Q: The target is a bulb-type lectin domain-containing protein from Actinomycetes.

Target sequence: MFKVHRSMAVAVAAVTLALGGMTAGGAQAAMVAQTEQSATVIQAAPEAQLRGDLILHAEDPANILEQNEAWVSPNGRASLIMQGDGNLVLYCDGEPVWQARDVWPNGYVAVFQSDGNFVVYDIDGNPIWASNTAGQGAYLAVQNDCNVVIYDRNGVPIWHTNTAS

Starting nanobody, numbered sequentially: QVQLVESGGGLVQAGGSLRLSCAASGSISNVLIQGWYRQAPGKQRELVAAIFSRGSTNYADSVKGRFTISRDNAKNTVYLQMNSLKPGDTAVYYCNLKELEGGRLDNYWGQGTQVTVSS

Structure prediction before any mutation:
Amino acid sequence: MFKVHRSMAVAVAAVTLALGGMTAGGAQAAMVAQTEQSATVIQAAPEAQLRGDLILHAEDPANILEQNEAWVSPNGRASLIMQGDGNLVLYCDGEPVWQARDVWPNGYVAVFQSDGNFVVYDIDGNPIWASNTAGQGAYLAVQNDCNVVIYDRNGVPIWHTNTAS
Amino acid sequence: QVQLVESGGGLVQAGGSLRLSCAASGSISNVLIQGWYRQAPGKQRELVAAIFSRGSTNYADSVKGRFTISRDNAKNTVYLQMNSLKPGDTAVYYCNLKELEGGRLDNYWGQGTQVTVSS
């Protein structure tokens, strides 16, 4: 079972906060996860739903995920959320399945960069987490199978969350 | 390159208001974060407010509810509306712009504008 750090700002009715969430986990933080419903969905094309994966190309300048925003697979199963509690979390069918190590509670923006790296920055612009795919990453896929994968220009996976199901 | 010019500082009595402006010029492309920092004599520079690329905002606890950051993209200008000012808000205020090009994050700073709050 993966440990997922979540916001303590959320209660159920009380986590009717626009940004509330909850998770199970044994971390020192009370596991108050931000739900998928409280995140603003950033998707490329809603009408491309149920076909293919969500693909973000490194050269696209709009690959920015601010707090309380999500990238969602076309079939709706996978949601990668930059949470308001400062954690970067992947949900599959509403269940937390992956988090970026050591981001919580300081993540403010996640960027799939034109150099092919996927980076989380804190409020001061310091990089606090990276996929370490600079110079190799060509596109990032939020996949219908709930995996999140960075591929090189030849379509070879070079980083992933390992969350396919 | 990006140049930032602050304006709107000055002397104000406690309880008063000021509005700072930060006009950006030059070649501005992939702005990740814009914000206001302040530095009082003998203290480290601290974040006051930030506004992100798609408009989300964040504030230091000491200014929440009193200060508001906003942006006018048509004028390439970021504002800090400061209400209910306190003597502890006295500082030089700097605007900052963080631009991301490829894997390089570039920081641009204004020259600063003095805000003095008298009791």

All structures and outcomes here are computed predictions, not laboratory measurements.

If L32T+I33V were made, would binding suffer?

A: Yes, predicted binding falls sharply. In the binder's CDR1, Leu32 rests against target Ile64, Val109 and Tyr121, while Ile33 only grazes the surface. Smaller side chains may cover this hydrophobic patch poorly, but no reliable pose emerges to show it. The starting design remains the template.

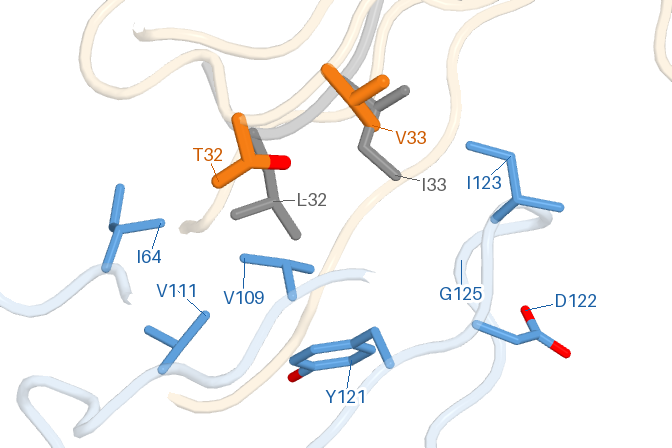
L32T+I33V near target Ile64, Val109 and Tyr121, with old side chains gray, new ones orange and target residues blue. Dashes in these pictures mark polar contacts in a single prediction; some don't hold up in repeat predictions, and the text doesn't count them.

Q: Could K98N boost affinity?

A: No, it is expected to weaken binding greatly. Lys98 in CDR3 lies against target Asp124 and Gly125; asparagine makes no lasting contact, and the pose shifts. Lysine's reach and positive charge probably suit the acidic Asp124.

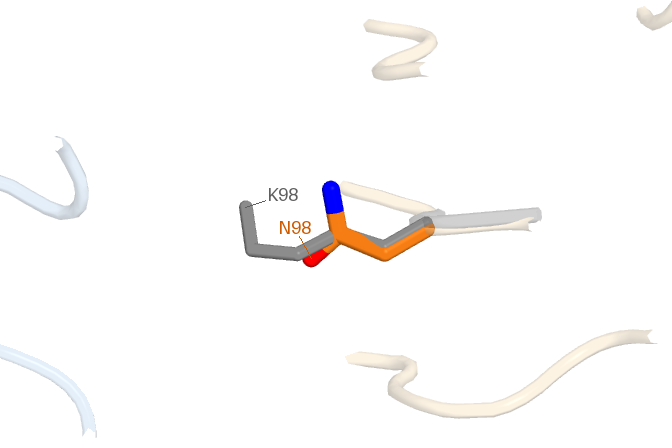
K98N, with the old binder laid onto the new pose and no target residue close enough to draw.

Q: Will the target be bound less tightly after S53R+N58K?

A: No, more tightly in the prediction, and this becomes the template. In CDR2, Arg53 keeps serine's backbone hydrogen bond to target Glu66, adds one to the Pro61 backbone and leans on Ile64. Lys58 still meets target Tyr108 and Ile123 and now hydrogen-bonds to Gln67. Longer reach plausibly helps, though the credit cannot be divided.

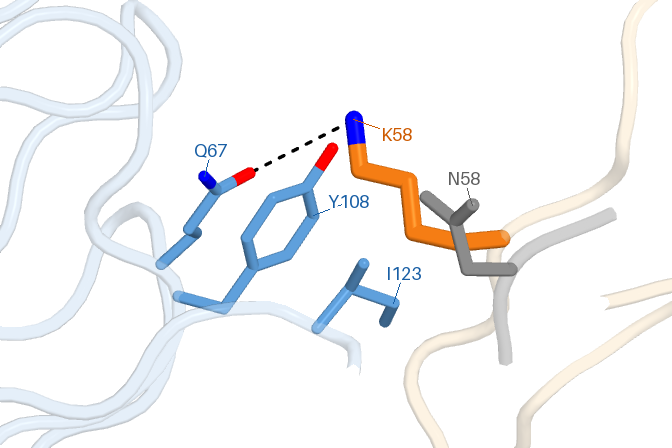
N58K beside target Gln67, Tyr108 and Ile123.

Q: Would binding suffer with R53L+R54H?

A: Yes, modelled binding is weaker. Leu53 still touches target Ile64 but loses the bond to Pro61. Next door, His54 gives up arginine's bond to the Ile64 backbone and replaces its salt bridge to target Glu69 with a hydrogen bond. Lost reach and charge are likely costs.

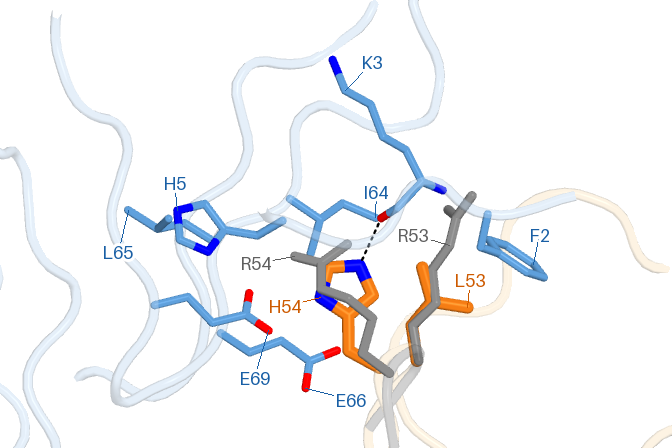
R53L+R54H near target Ile64, Glu66 and Glu69.

Q: Could G102S+L105I strengthen binding?

A: No, predicted binding stays about level, so the template stands. Both are in CDR3. Ser102, like glycine, merely brushes target Ser114 and Asp115, and Ile105 covers Tyr121 and Gly125 as leucine does, consistent with their similar size and chemistry.

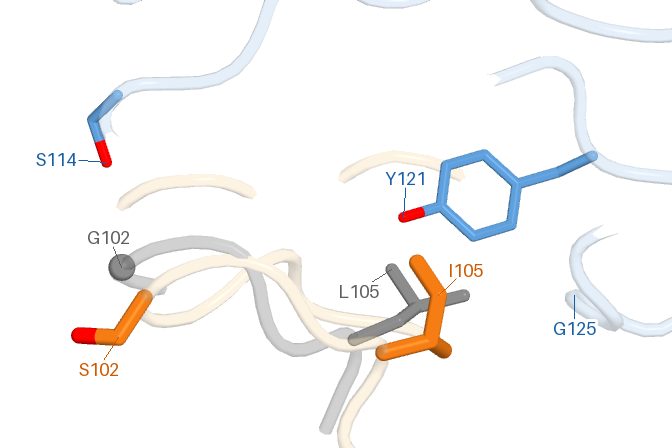
G102S+L105I near target Ser114, Tyr121 and Gly125.

Q: Will the grip loosen after L32I+R54K?

A: No, it is computed to be about equally tight, and the template is unchanged. Lys54 preserves the salt bridge to target Glu69 and the bond to the Ile64 backbone, suggesting either long, positive side chain can serve. Ile32 keeps target Val109 but loses Ile64, Val111 and Tyr121, while binder Gly103 gains a backbone hydrogen bond to target Gln113.

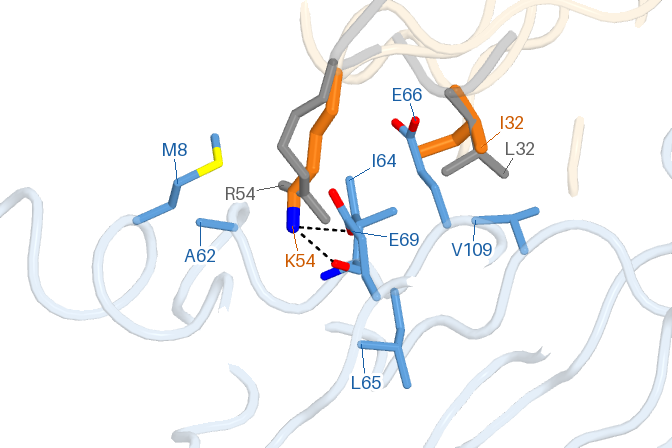
L32I+R54K near target Ile64, Glu69 and Val109.

Q: If N30W+L105W were made, would binding suffer?

A: Yes, severely, by prediction. In CDR1, Trp30 turns glancing contacts into packing on target Ile64 and a bond to the Pro61 backbone; Trp105 adds a bond to the target's Gly125 backbone. However, binder Arg53 loses Pro61 and binder Leu32 loses Val111. The bulky rings may disturb their neighbors, but the contacts don't explain so large a drop.

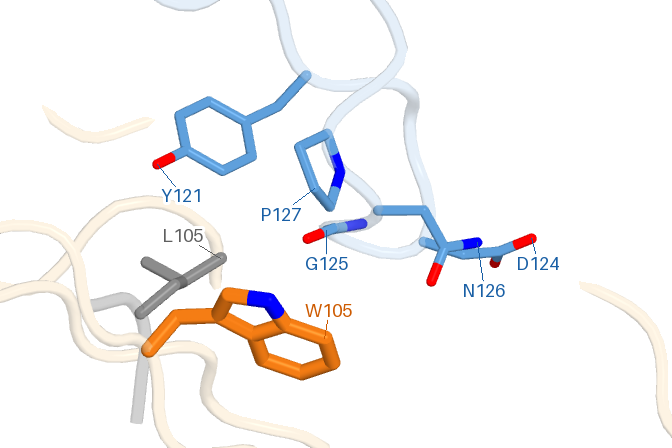
L105W beside target Tyr121, Asp124 and Gly125.

Q: Could N30G+R104T raise affinity?

A: Yes, the prediction improves, making this the template. Gly30 drops asparagine's faint contact with target Pro61 and Ile64, and CDR3 position 104 has no stable contact before or after. Binder Leu100 gains target Tyr121 while binder Leu32 loses Val111. The contacts offer no clear explanation.

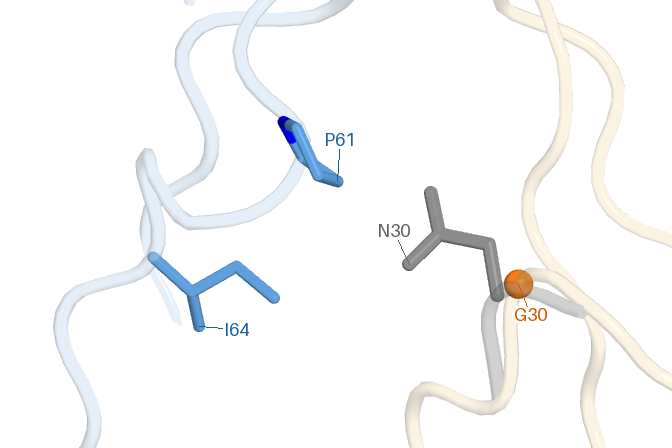
N30G near target Pro61 and Ile64.

Q: Will the target be held less tightly after R54L+S56Y?

A: Yes, far less in the model, with no dependable pose. Leucine cannot reproduce Arg54's salt bridge to target Glu69, and tyrosine is much bulkier than Ser56, which hydrogen-bonds to target Glu66. Either could spoil CDR2's fit against these acidic residues.

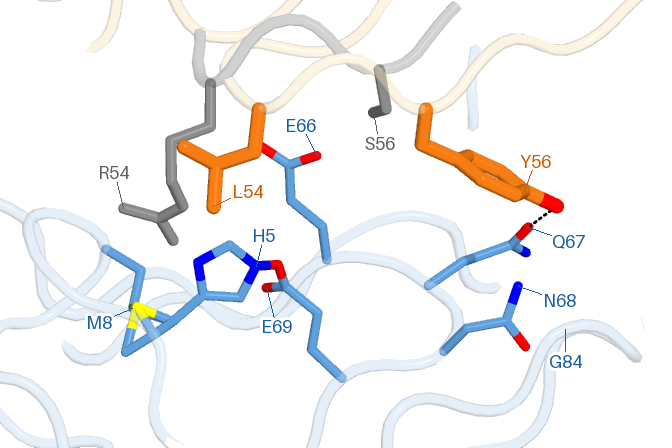
R54L+S56Y near target Glu66, Gln67 and Glu69.

Q: Would S56G+L105Y hurt binding?

A: Yes, predicted binding drops steeply, and the pose is uncertain. Glycine removes the hydroxyl that binder Ser56 offers target Glu66, while tyrosine puts a ring where Leu105 meets target Tyr121 and Gly125. Both are plausible costs.

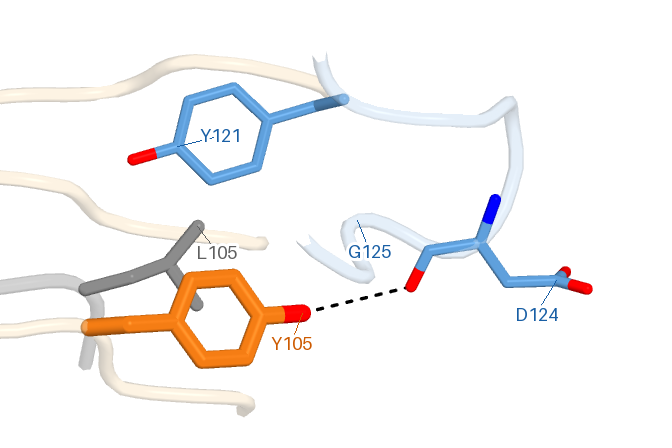
L105Y near target Tyr121, Asp124 and Gly125.

Q: Could F52Y+K98R improve binding?

A: No, it is expected to be much weaker, with no trustworthy pose. Phe52 in CDR2 sits against target Glu66, Tyr108 and Ile123, perhaps leaving no room for a hydroxyl. Arg98 keeps lysine's charge but may fit differently against target Asp124. Neither change can be singled out.

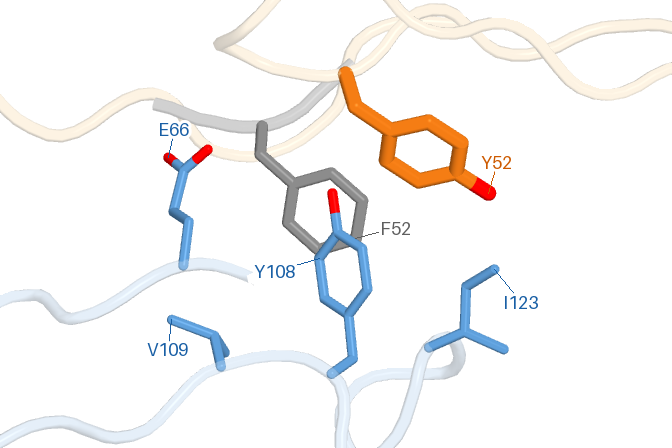
F52Y near target Glu66, Tyr108 and Ile123.

Q: Will binding be looser after A50G+G102S?

A: Yes, much looser, as computed. In CDR2, Gly50 loses alanine's light touch on target Ile123. Ser102 loses the backbone hydrogen bond Gly102 makes to target Ser114 in this template. Since G102S is tolerated alongside L105I, suspicion leans toward A50G, although that comparison involves a different template.

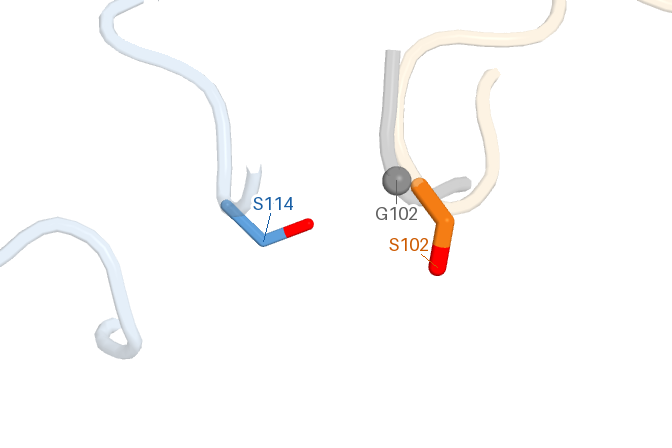
G102S beside target Ser114.

Q: If F52Y+L105W were made, would binding suffer?

A: Yes, heavily in the prediction, and no pose is reliable. The changes enlarge the side chains facing target Tyr108 and Ile123, and Tyr121 and Gly125, respectively. Each also appears in an earlier poor variant, which suggests crowding without isolating either.

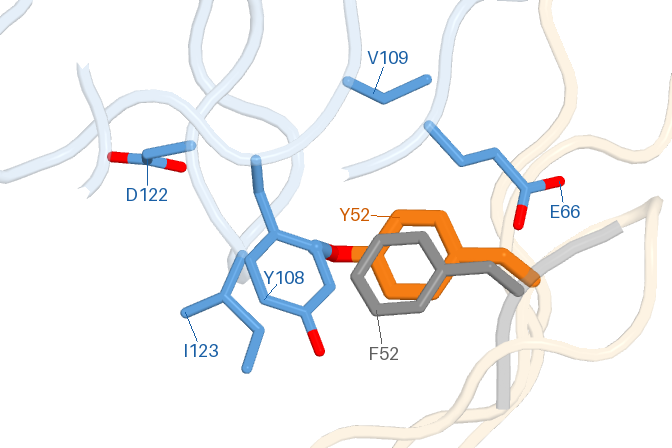
F52Y near target Tyr108, Val109 and Ile123.

Q: Could F52H+G55L tighten binding?

A: No, modelled binding is far weaker, again without a credible pose. Histidine offers target Tyr108 and Ile123 a smaller, more polar ring. Binder Gly55 only skims target Glu66, but leucine there might strain the CDR2 turn.

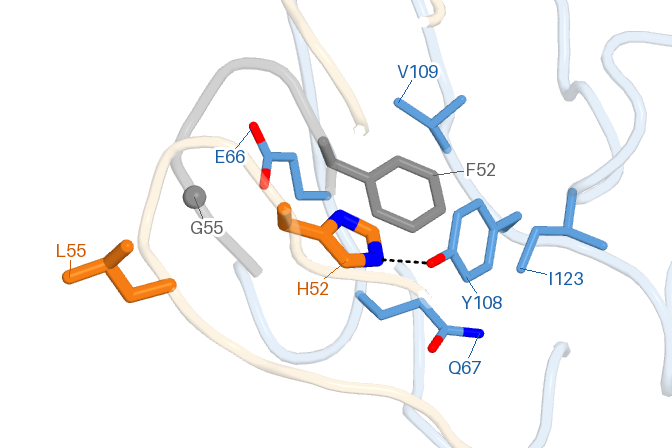
F52H+G55L near target Glu66, Tyr108 and Ile123.

Q: Will the target be bound less tightly after E99K?

A: No, more tightly by prediction, and this is the new template. CDR3 position 99 makes no persistent contact either way. Binder Lys98 and Gly103 gain hydrogen bonds to the target's Asp124 backbone and Gln113, respectively, while binder Leu32 loses Val109 and Tyr121, and Arg53 loses Pro61. The charge reversal may suit this acidic surface or reposition the loop.

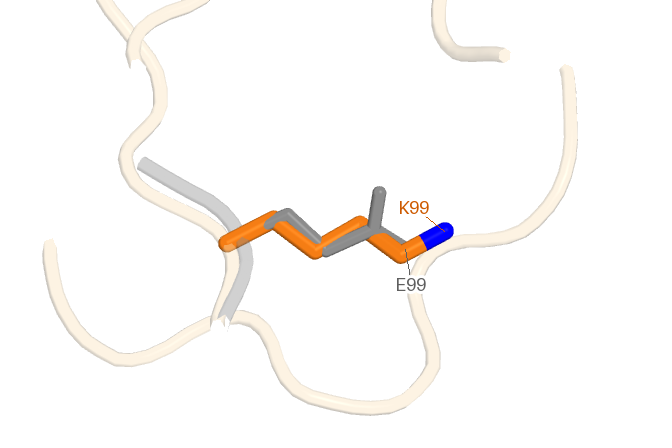
E99K, with no target residue close enough to draw.

Q: Would binding suffer with R53T?

A: Yes, computed binding weakens. Threonine keeps the backbone hydrogen bond to target Glu66 but no longer reaches Ile64, and binder Gly103 loses its bond to Gln113. This single change shows arginine is preferred to threonine here, probably for its length and charge.

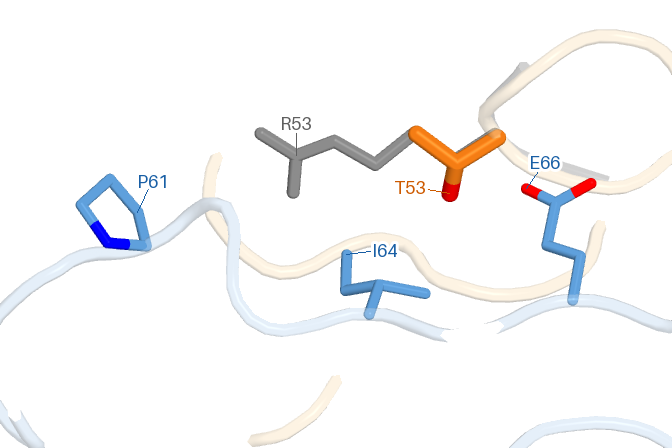
R53T near target Pro61, Ile64 and Glu66.

Q: Could I33A+K58V boost affinity?

A: No, a large loss is predicted. Val58 touches target Tyr108 and Ile123 but cannot make lysine's hydrogen bond to Gln67. Ala33 loses isoleucine's slight contacts with target Val109, Asp122 and Ile123, and may support the binder's loops less well.

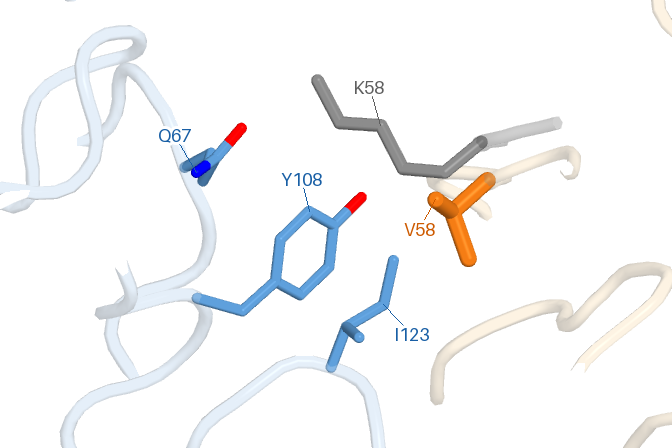
K58V beside target Gln67, Tyr108 and Ile123.

Q: Will the hold weaken after F52G+S56Y?

A: Yes, greatly, in the model. Without the ring, Gly52 scarcely meets target Glu66 and Tyr108 and loses Ile123. Tyr56 trades serine's bond to target Glu66 for bonds to Gln67 and Tyr108, which apparently do not compensate.

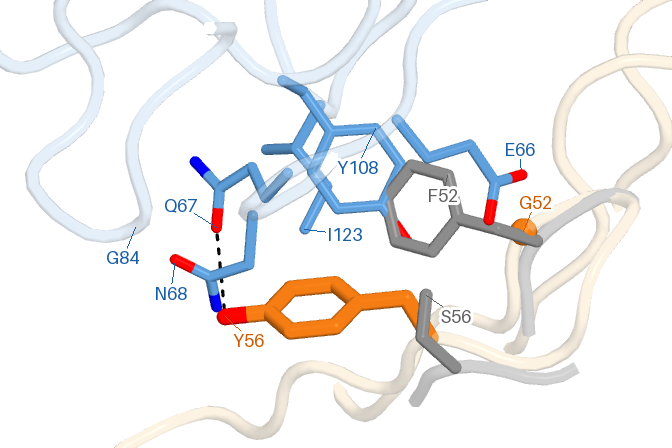
F52G+S56Y near target Glu66, Gln67, Tyr108 and Ile123.

Q: Which design is best overall?

A: The template carrying N30G+S53R+N58K+E99K+R104T. Its predicted binding is far better than the starting design's, and its interface is modelled with confidence.

Final sequence: QVQLVESGGGLVQAGGSLRLSCAASGSISGVLIQGWYRQAPGKQRELVAAIFRRGSTKYADSVKGRFTISRDNAKNTVYLQMNSLKPGDTAVYYCNLKKLEGGTLDNYWGQGTQVTVSS

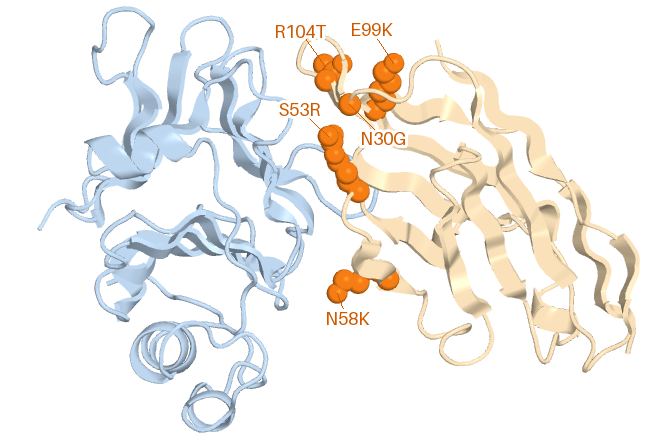
The final complex, target pale blue and binder pale orange, with side chains that differ from the start as orange spheres.

Q: What does this target want from a binder?

A: The predictions favor a CDR2 that combines packing with positive charge: Phe52 against target Tyr108 and Ile123, Arg53 over Ile64, arginine or lysine at 54 for Glu69, a small hydroxyl at 56 for Glu66, and Lys58 reaching Gln67. In CDR3 they favor Lys98 at target Asp124, lysine over glutamate at 99, and leucine or isoleucine at 105 against Tyr121 and Gly125. An aliphatic residue at 32 covers the target's hydrophobic patch, while framework Tyr37 and Leu47, never varied, meet target Asp124 and Ile123.

The predictions disfavor shortening Arg53 or Lys98. Variants that replace Phe52 or Ser56, remove the charge at 54, shrink Ile33 or put an aromatic ring at 105 also fare poorly, though that evidence comes from paired changes.